The target was the bacterial iron-sulfur cluster insertion protein ErpA: MITLTDKAAVKVKQLLESENATELALRVAVRPGGCSGYSYEMFFDGEFAADDLVQTFGDVKVVVDPASLQLLEGANLDYNDGLQDAGFKITNPNASRSCGCGQSFS

The starting binder was a nanobody (VHH) of 118 residues: ELQLVESGGGLVQAGGSLTVSCAASGRTDFLVFEGWSRQAPGKERELVAVIDFLGDTDYADTVKGRFTISRDNAKNTLYLQMNSLKPEDTAMYYCAALLMRDGLRTYWGQGTQVTVSG

The predicted pose of the binder on its target:
Amino acid sequence: MITLTDKAAVKVKQLLESENATELALRVAVRPGGCSGYSYEMFFDGEFAADDLVQTFGDVKVVVDPASLQLLEGANLDYNDGLQDAGFKITNPNASRSCGCGQSFS
Amino acid sequence: ELQLVESGGGLVQAGGSLTVSCAASGRTDFLVFEGWSRQAPGKERELVAVIDFLGDTDYADTVKGRFTISRDNAKNTLYLQMNSLKPEDTAMYYCAALLMRDGLRTYWGQGTQVTVSG
């Protein structure tokens, strides 16, 4: 299972509300590659396959496809609101090192 | 594709003021935040100011009280007002934007040079 911190869930909800898109879910996808051995994508999606895993954190839905779920077991999504490493951060115990999913200003 | 173009850099004396601008063209759906980073020769790029989609701001301690970030939504333009400039503020200033759209992506401009003399 993937986890979404309270801070990340609040920020995602606020972003969806600011765009009047509260019906969408946050899709998290992962492919092999990138600096940590994985390449992460996060985007808002309204189309779910029958075999997608849907988890709810507060009022936010997170959707993960079956292939990505195998690579995301125990992963955590957080949000940093300060200048240091600002943005969304994913920590994945299945990766060789932690790397942002391209969402920070670093 | 989102493009960011900075302008307004130049030469200014210590103690002076300067405003740099960043014009955005293209789609800005799901903007998470925008910011200004700077890089002096031989130094690491440092983030000096951010503004999120709710209008909340934060600043590096080295510029707090002297720099102000703002956004004009009608012009789709980000500003950095720099007051009480010091020679240490000399750097290439880059604007950046973080969007959650087709994947979480940071977009960067090409930069504008600010040089503070005296």

The site on ErpA comprised a helical stretch (K11, Q14, L15, E19), largely hydrophobic strand residues (L26, M42, F43, F44, Y79, F88) and loops, including one from D81 to G87. Numbering is sequential along each chain and follows no antibody scheme. All complexes were modelled, so structures and binding outcomes alike are predictions rather than measurements. Each design was built on, and compared with, the best one so far, called the reference.

## Design 1: D58E and L104F

Relative to the starting reference, D58E with L104F gave a binder predicted to be equivalent. Position 58 in CDR2 lay against target L83 with either acid. In CDR3, F104 kept the leucine's contacts with target M42, F88 and Q103, but traded a backbone hydrogen bond to M42 for one to Q103. Neither mutation was kept.

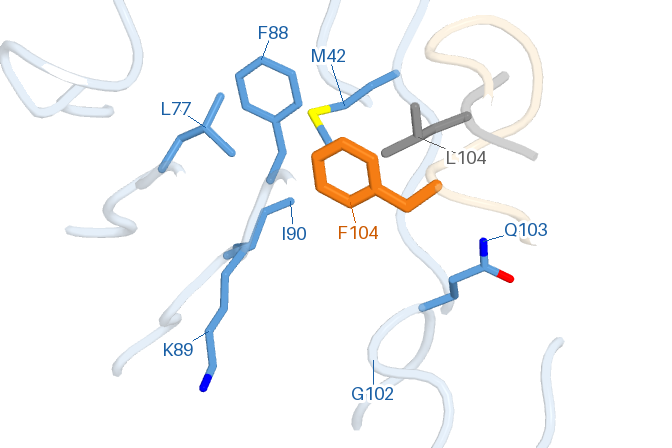
L104F beside target M42, F88 and Q103, with the old side chain gray, the new one orange and target residues blue. Each close-up shows one of several predicted models, with close polar atoms joined by dashes; the text counts only contacts that most of the models share.

## Design 2: F30N

F30N seemed to hurt predicted binding and was dropped. In CDR1, F30 had rested against target L15, E19, A21 and F44, with a backbone hydrogen bond to E19. The asparagine variant could not be placed reliably, so its contacts are unknown. A small polar amide was probably a poor substitute for a ring on this mostly nonpolar patch.

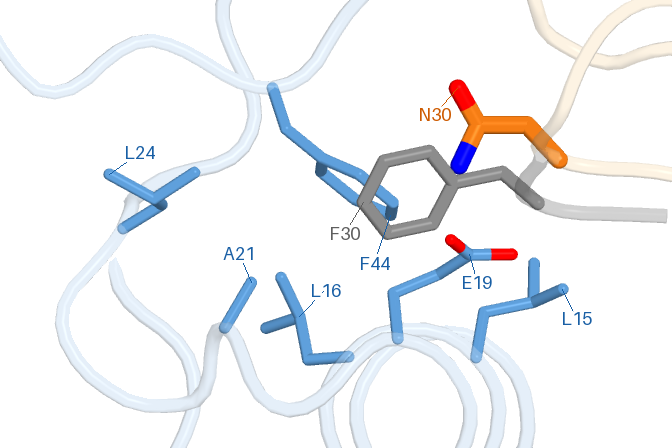
F30N with target L15, E19, A21 and F44.

## Design 3: M100W and T106G

M100W and T106G were evaluated together, and the computed call was neutral. In CDR3, W100 retained target L26, F44 and F88, added V12, L15 and M42, and hydrogen-bonded to the M42 backbone. However, G106 gave up the threonine's contact with target F105, and binder L104 lost its backbone bond to M42. Gains and losses may have cancelled, and the reference stood.

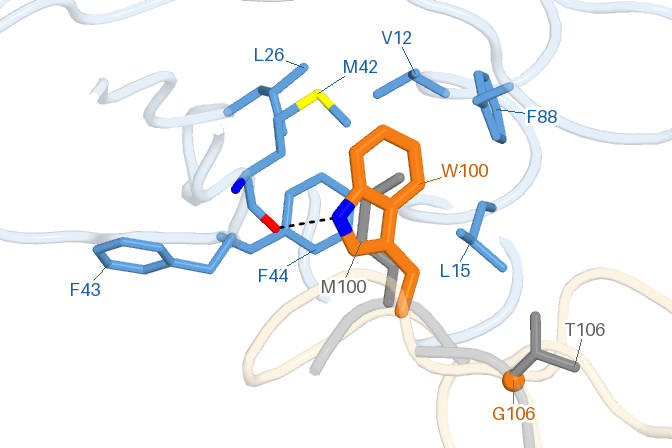
M100W and T106G with target V12, L15, L26, M42, F44 and F88.

## Design 4: D58E and A96Y

D58E with A96Y seemed to enhance predicted affinity, and both were carried forward. The longer E58 reached target G82 as well as L83, whereas Y96 in CDR3 lost the alanine's contact with target F105 and found no stable partner. Binder L47 gained target Q84 and binder M100 gained target M42, although the backbone bond from binder L104 disappeared. The interface may have settled differently, but neither mutation was tested alone, so neither can take the credit.

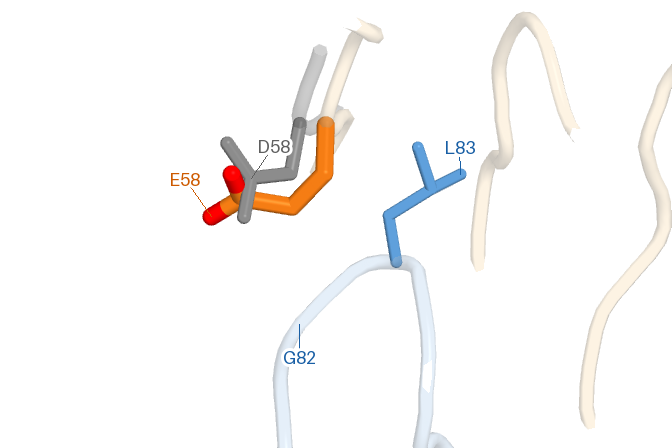
D58E with target G82 and L83.

## Design 5: L31K

Against the new reference, L31K made the nanobody a poorer binder in the model and was discarded. L31 in CDR1 had only grazed target L15 and E19. The lysine grazed just L15, while binder L54 picked up target Q14. These small changes do not explain the decline.

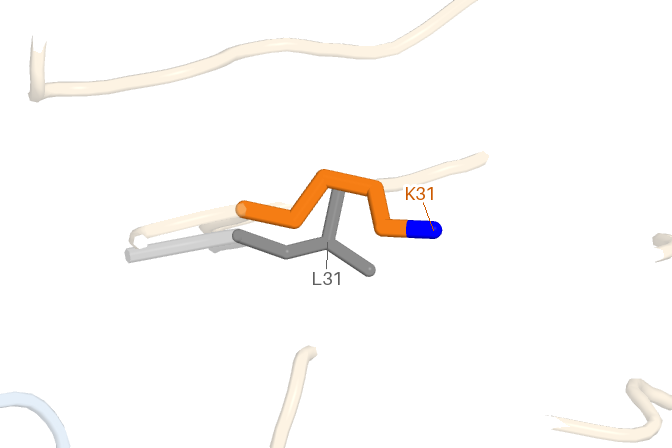
L31K, with no target residue near enough to be drawn.

## Design 6: M100G and R101L

M100G with R101L appeared to hurt modelled binding, and neither was retained. M100 had touched target L15, L26, M42, F44 and F88, while glycine scarcely reached M42. L101 met target L15 and F44, where arginine had only brushed F43, but this apparently did not make up for the missing side chain. Binder F30 and F53 also lost target A21 and K11, respectively.

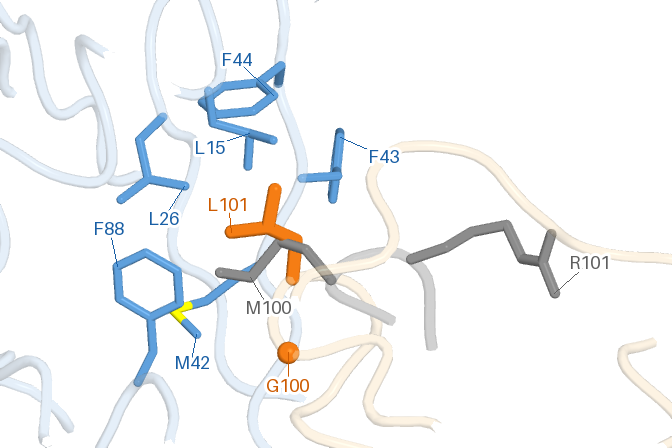
M100G and R101L, with the old binder laid onto the new pose, near target L15, L26, M42 and F44.

## Design 7: V50M

The prediction for V50M was favorable, and it joined the reference. V50 in CDR2 had sat against target L83, whereas methionine only skimmed G82 and L83. A flexible nonpolar side chain may suit this loop, but the contacts do not account for the gain.

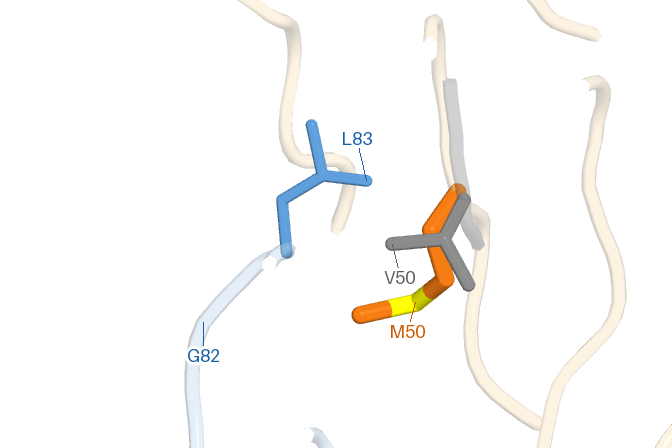
V50M with target G82 and L83.

## Design 8: L31Y and E58T

L31Y with E58T seemed to diminish predicted affinity sharply, and the pair was rejected. Y31 remained marginal near target L15 and lost the leucine's faint contact with E19. T58 kept target L83 but lost G82, and binder M50 gained target A86. Such modest shifts explain neither the size of the drop nor which mutation caused it.

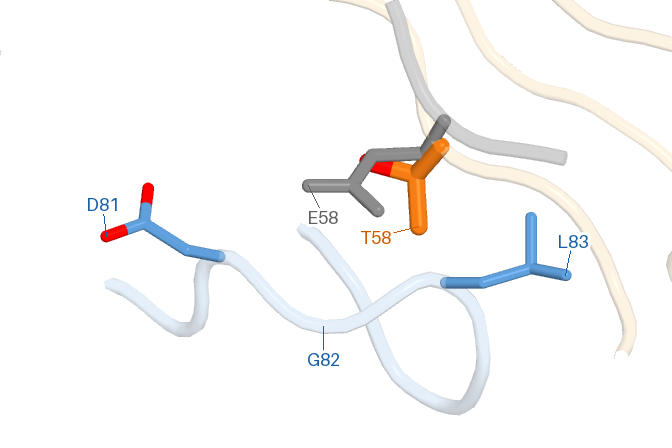
E58T with target D81, G82 and L83.

## Design 9: L54N and E58L

L54N with E58L produced a binder expected to match the reference, which stayed unchanged. In CDR2, N54 turned a glancing contact with target Q14 into a hydrogen bond, and L58 covered target G82 and L83 as glutamate had. Binder L47 gained a backbone hydrogen bond to target Q84 and binder M50 reached target A86, while binder L104 lost its packing with target M42. New hydrogen bonds often add little because they replace bonds to water.

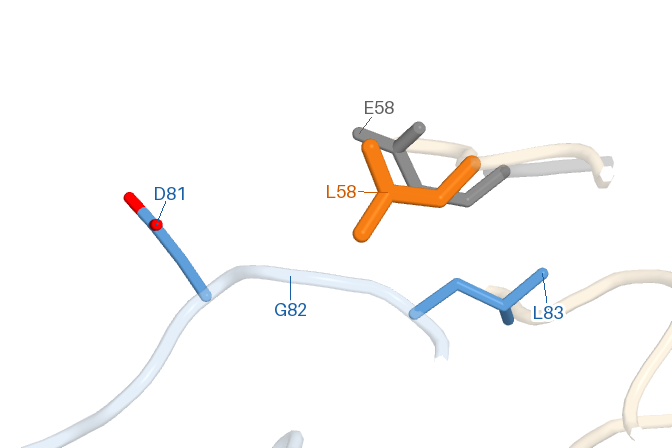
E58L with target D81, G82 and L83.

## Design 10: V32Y and F53Y

V32Y with F53Y seemed to hurt predicted binding severely, so neither was kept. V32 in CDR1 had contacted target Y79 and F88, and F53 in CDR2 had lain along target K11, Q14, L15 and S18. No trustworthy pose emerged for the variant. Burying a hydroxyl without a partner is costly, and either tyrosine might have paid that price.

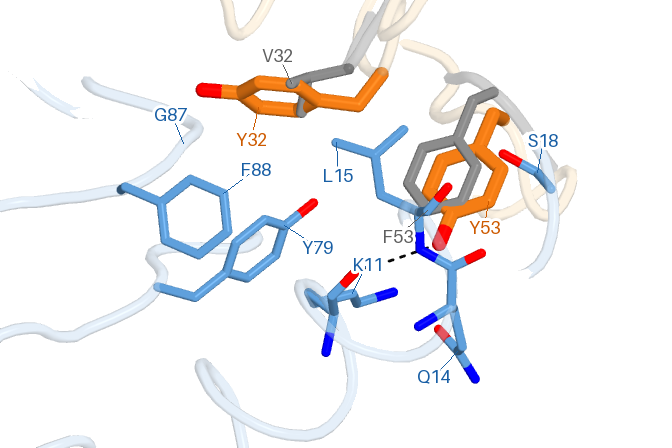
F53Y and V32Y with target K11, Q14, L15, S18, Y79 and F88.

## Design 11: E58V

E58V was assessed alone, and the computed verdict was neutral. Valine held on to target L83 and let go of G82, suggesting that neither the charge nor the reach of glutamate was essential. The reference retained E58.

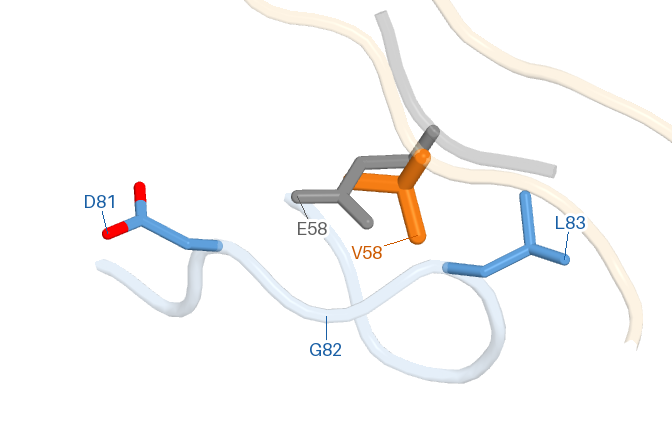
E58V with target D81, G82 and L83.

## Design 12: T28I and V32F

T28I with V32F appeared to raise predicted affinity, and both entered the reference. Position 28 in CDR1 had no lasting target contact before or after. F32 kept target Y79 and F88 and extended to K11 and L15, bridging strands and helix. That bridge is a plausible cause, although V32F was not isolated. Elsewhere, binder M50 gained target G82, binder M100 lost target F88, and binder D52 came close to the like-charged target D81.

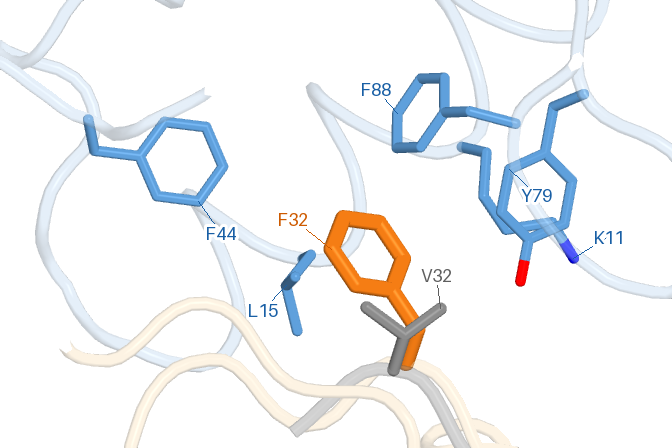
V32F with target K11, L15, F44, Y79 and F88.

## Design 13: M100L

Relative to this reference, M100L made a far poorer binder in the prediction and was dropped. Leucine preserved contacts with target M42, F43 and F44 but lost L26. Hydrophobicity alone was apparently not enough, and the longer reach of methionine may have mattered.

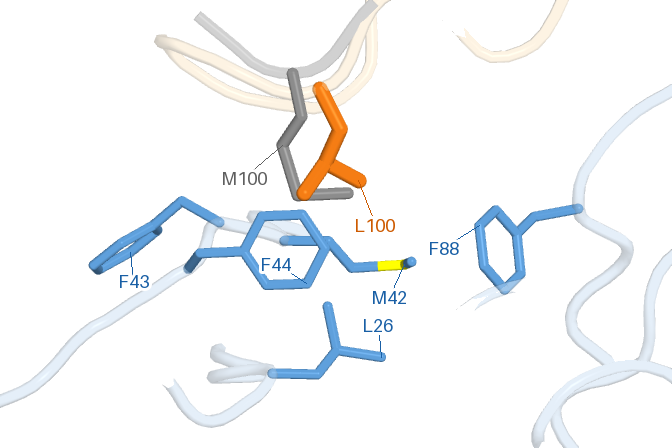
M100L with target L26, M42, F43 and F44.

## Design 14: M100I and G103M

M100I with G103M looked very damaging to modelled binding and was rejected. I100 touched target L15 and F44 but lost L26, M42 and F43. M103 settled against target M42 and F88, where glycine had only brushed M42 and F43, and binder M50 lost target G82. The loss of L26 echoed M100L, though G103M could also have contributed.

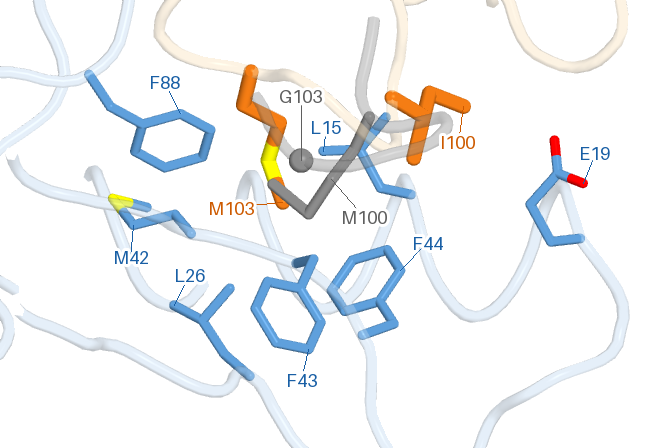
M100I and G103M with target L15, L26, M42, F43, F44 and F88.

## Design 15: F33N

The computed call on F33N was strongly unfavorable, so F33 stayed. Its CDR1 ring had covered target A86 and G87, whereas asparagine made only faint contact with Y79 and A86. Such small loop residues leave a flat surface, which probably suited a broad ring better than a short amide.

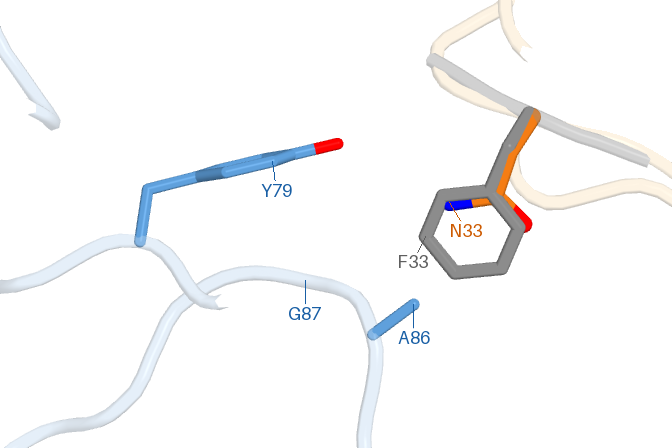
F33N with target Y79, A86 and G87.

## Design 16: F32H

F32H seemed to diminish predicted affinity greatly and was not kept. Histidine retained target Y79 and F88 and hydrogen-bonded to Y79, but lost K11 and L15. Binder F30 also lost target L15 and binder M50 lost target G82, while binder M100 gained L15 and F88. The new bond apparently could not replace the nonpolar bridge to the helix.

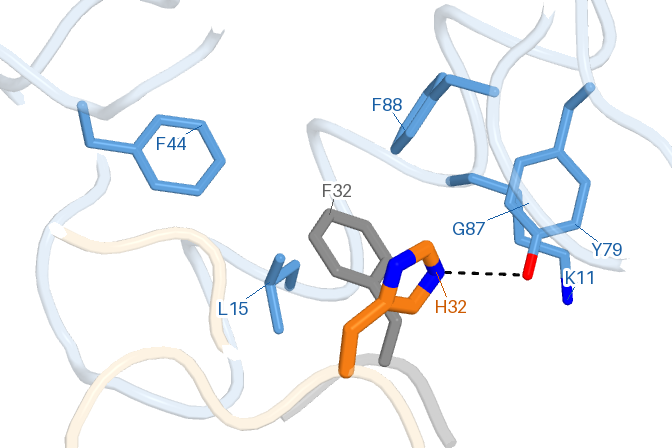
F32H with target K11, L15, Y79 and F88.

## The final design

Design 12 was the best overall. It carried T28I, V32F, V50M, D58E and A96Y, had a confidently modelled interface, and was predicted to bind far better than the start.

Its sequence was: ELQLVESGGGLVQAGGSLTVSCAASGRIDFLFFEGWSRQAPGKERELVAMIDFLGDTEYADTVKGRFTISRDNAKNTLYLQMNSLKPEDTAMYYCYALLMRDGLRTYWGQGTQVTVSG

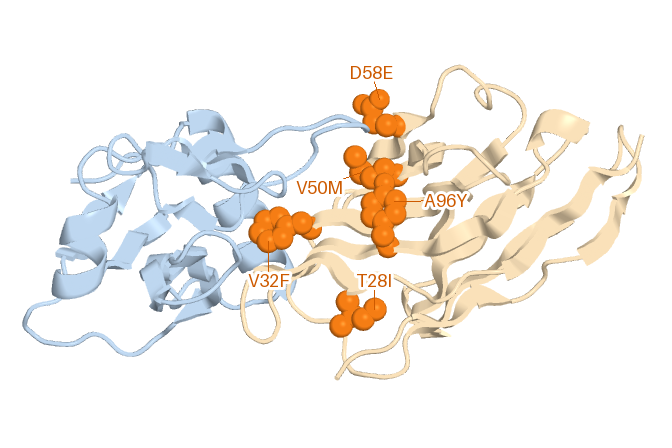
The final complex, with ErpA pale blue, the nanobody pale orange and side chains that differ from the start as orange spheres.

## What the predictions favored

The predictions favored a largely nonpolar interface built on three CDR1 phenylalanines: F30 against target L15 and F44, F32 between the target helix and Y79 and F88, and F33 over target A86 and G87. Binder position 100 seemed to need a hydrophobic side chain long enough to reach target L26. Methionine did so, as did tryptophan in a neutral double mutant.

Around this core, binder F53 lay along the helix, D52 formed a salt bridge with target K11, and binder L104 paired its backbone with target M42, though none was tested alone. Near target G82 and L83, methionine was preferred to valine at binder position 50, while position 58 tolerated acidic and nonpolar residues.

The predictions argued against polar replacements at binder positions 30, 32 and 33, lysine at 31, the tyrosine pair at 32 and 53, L31Y combined with E58T, and side chains of shorter reach at 100. An added hydrogen bond was no substitute for nonpolar packing that fitted the site.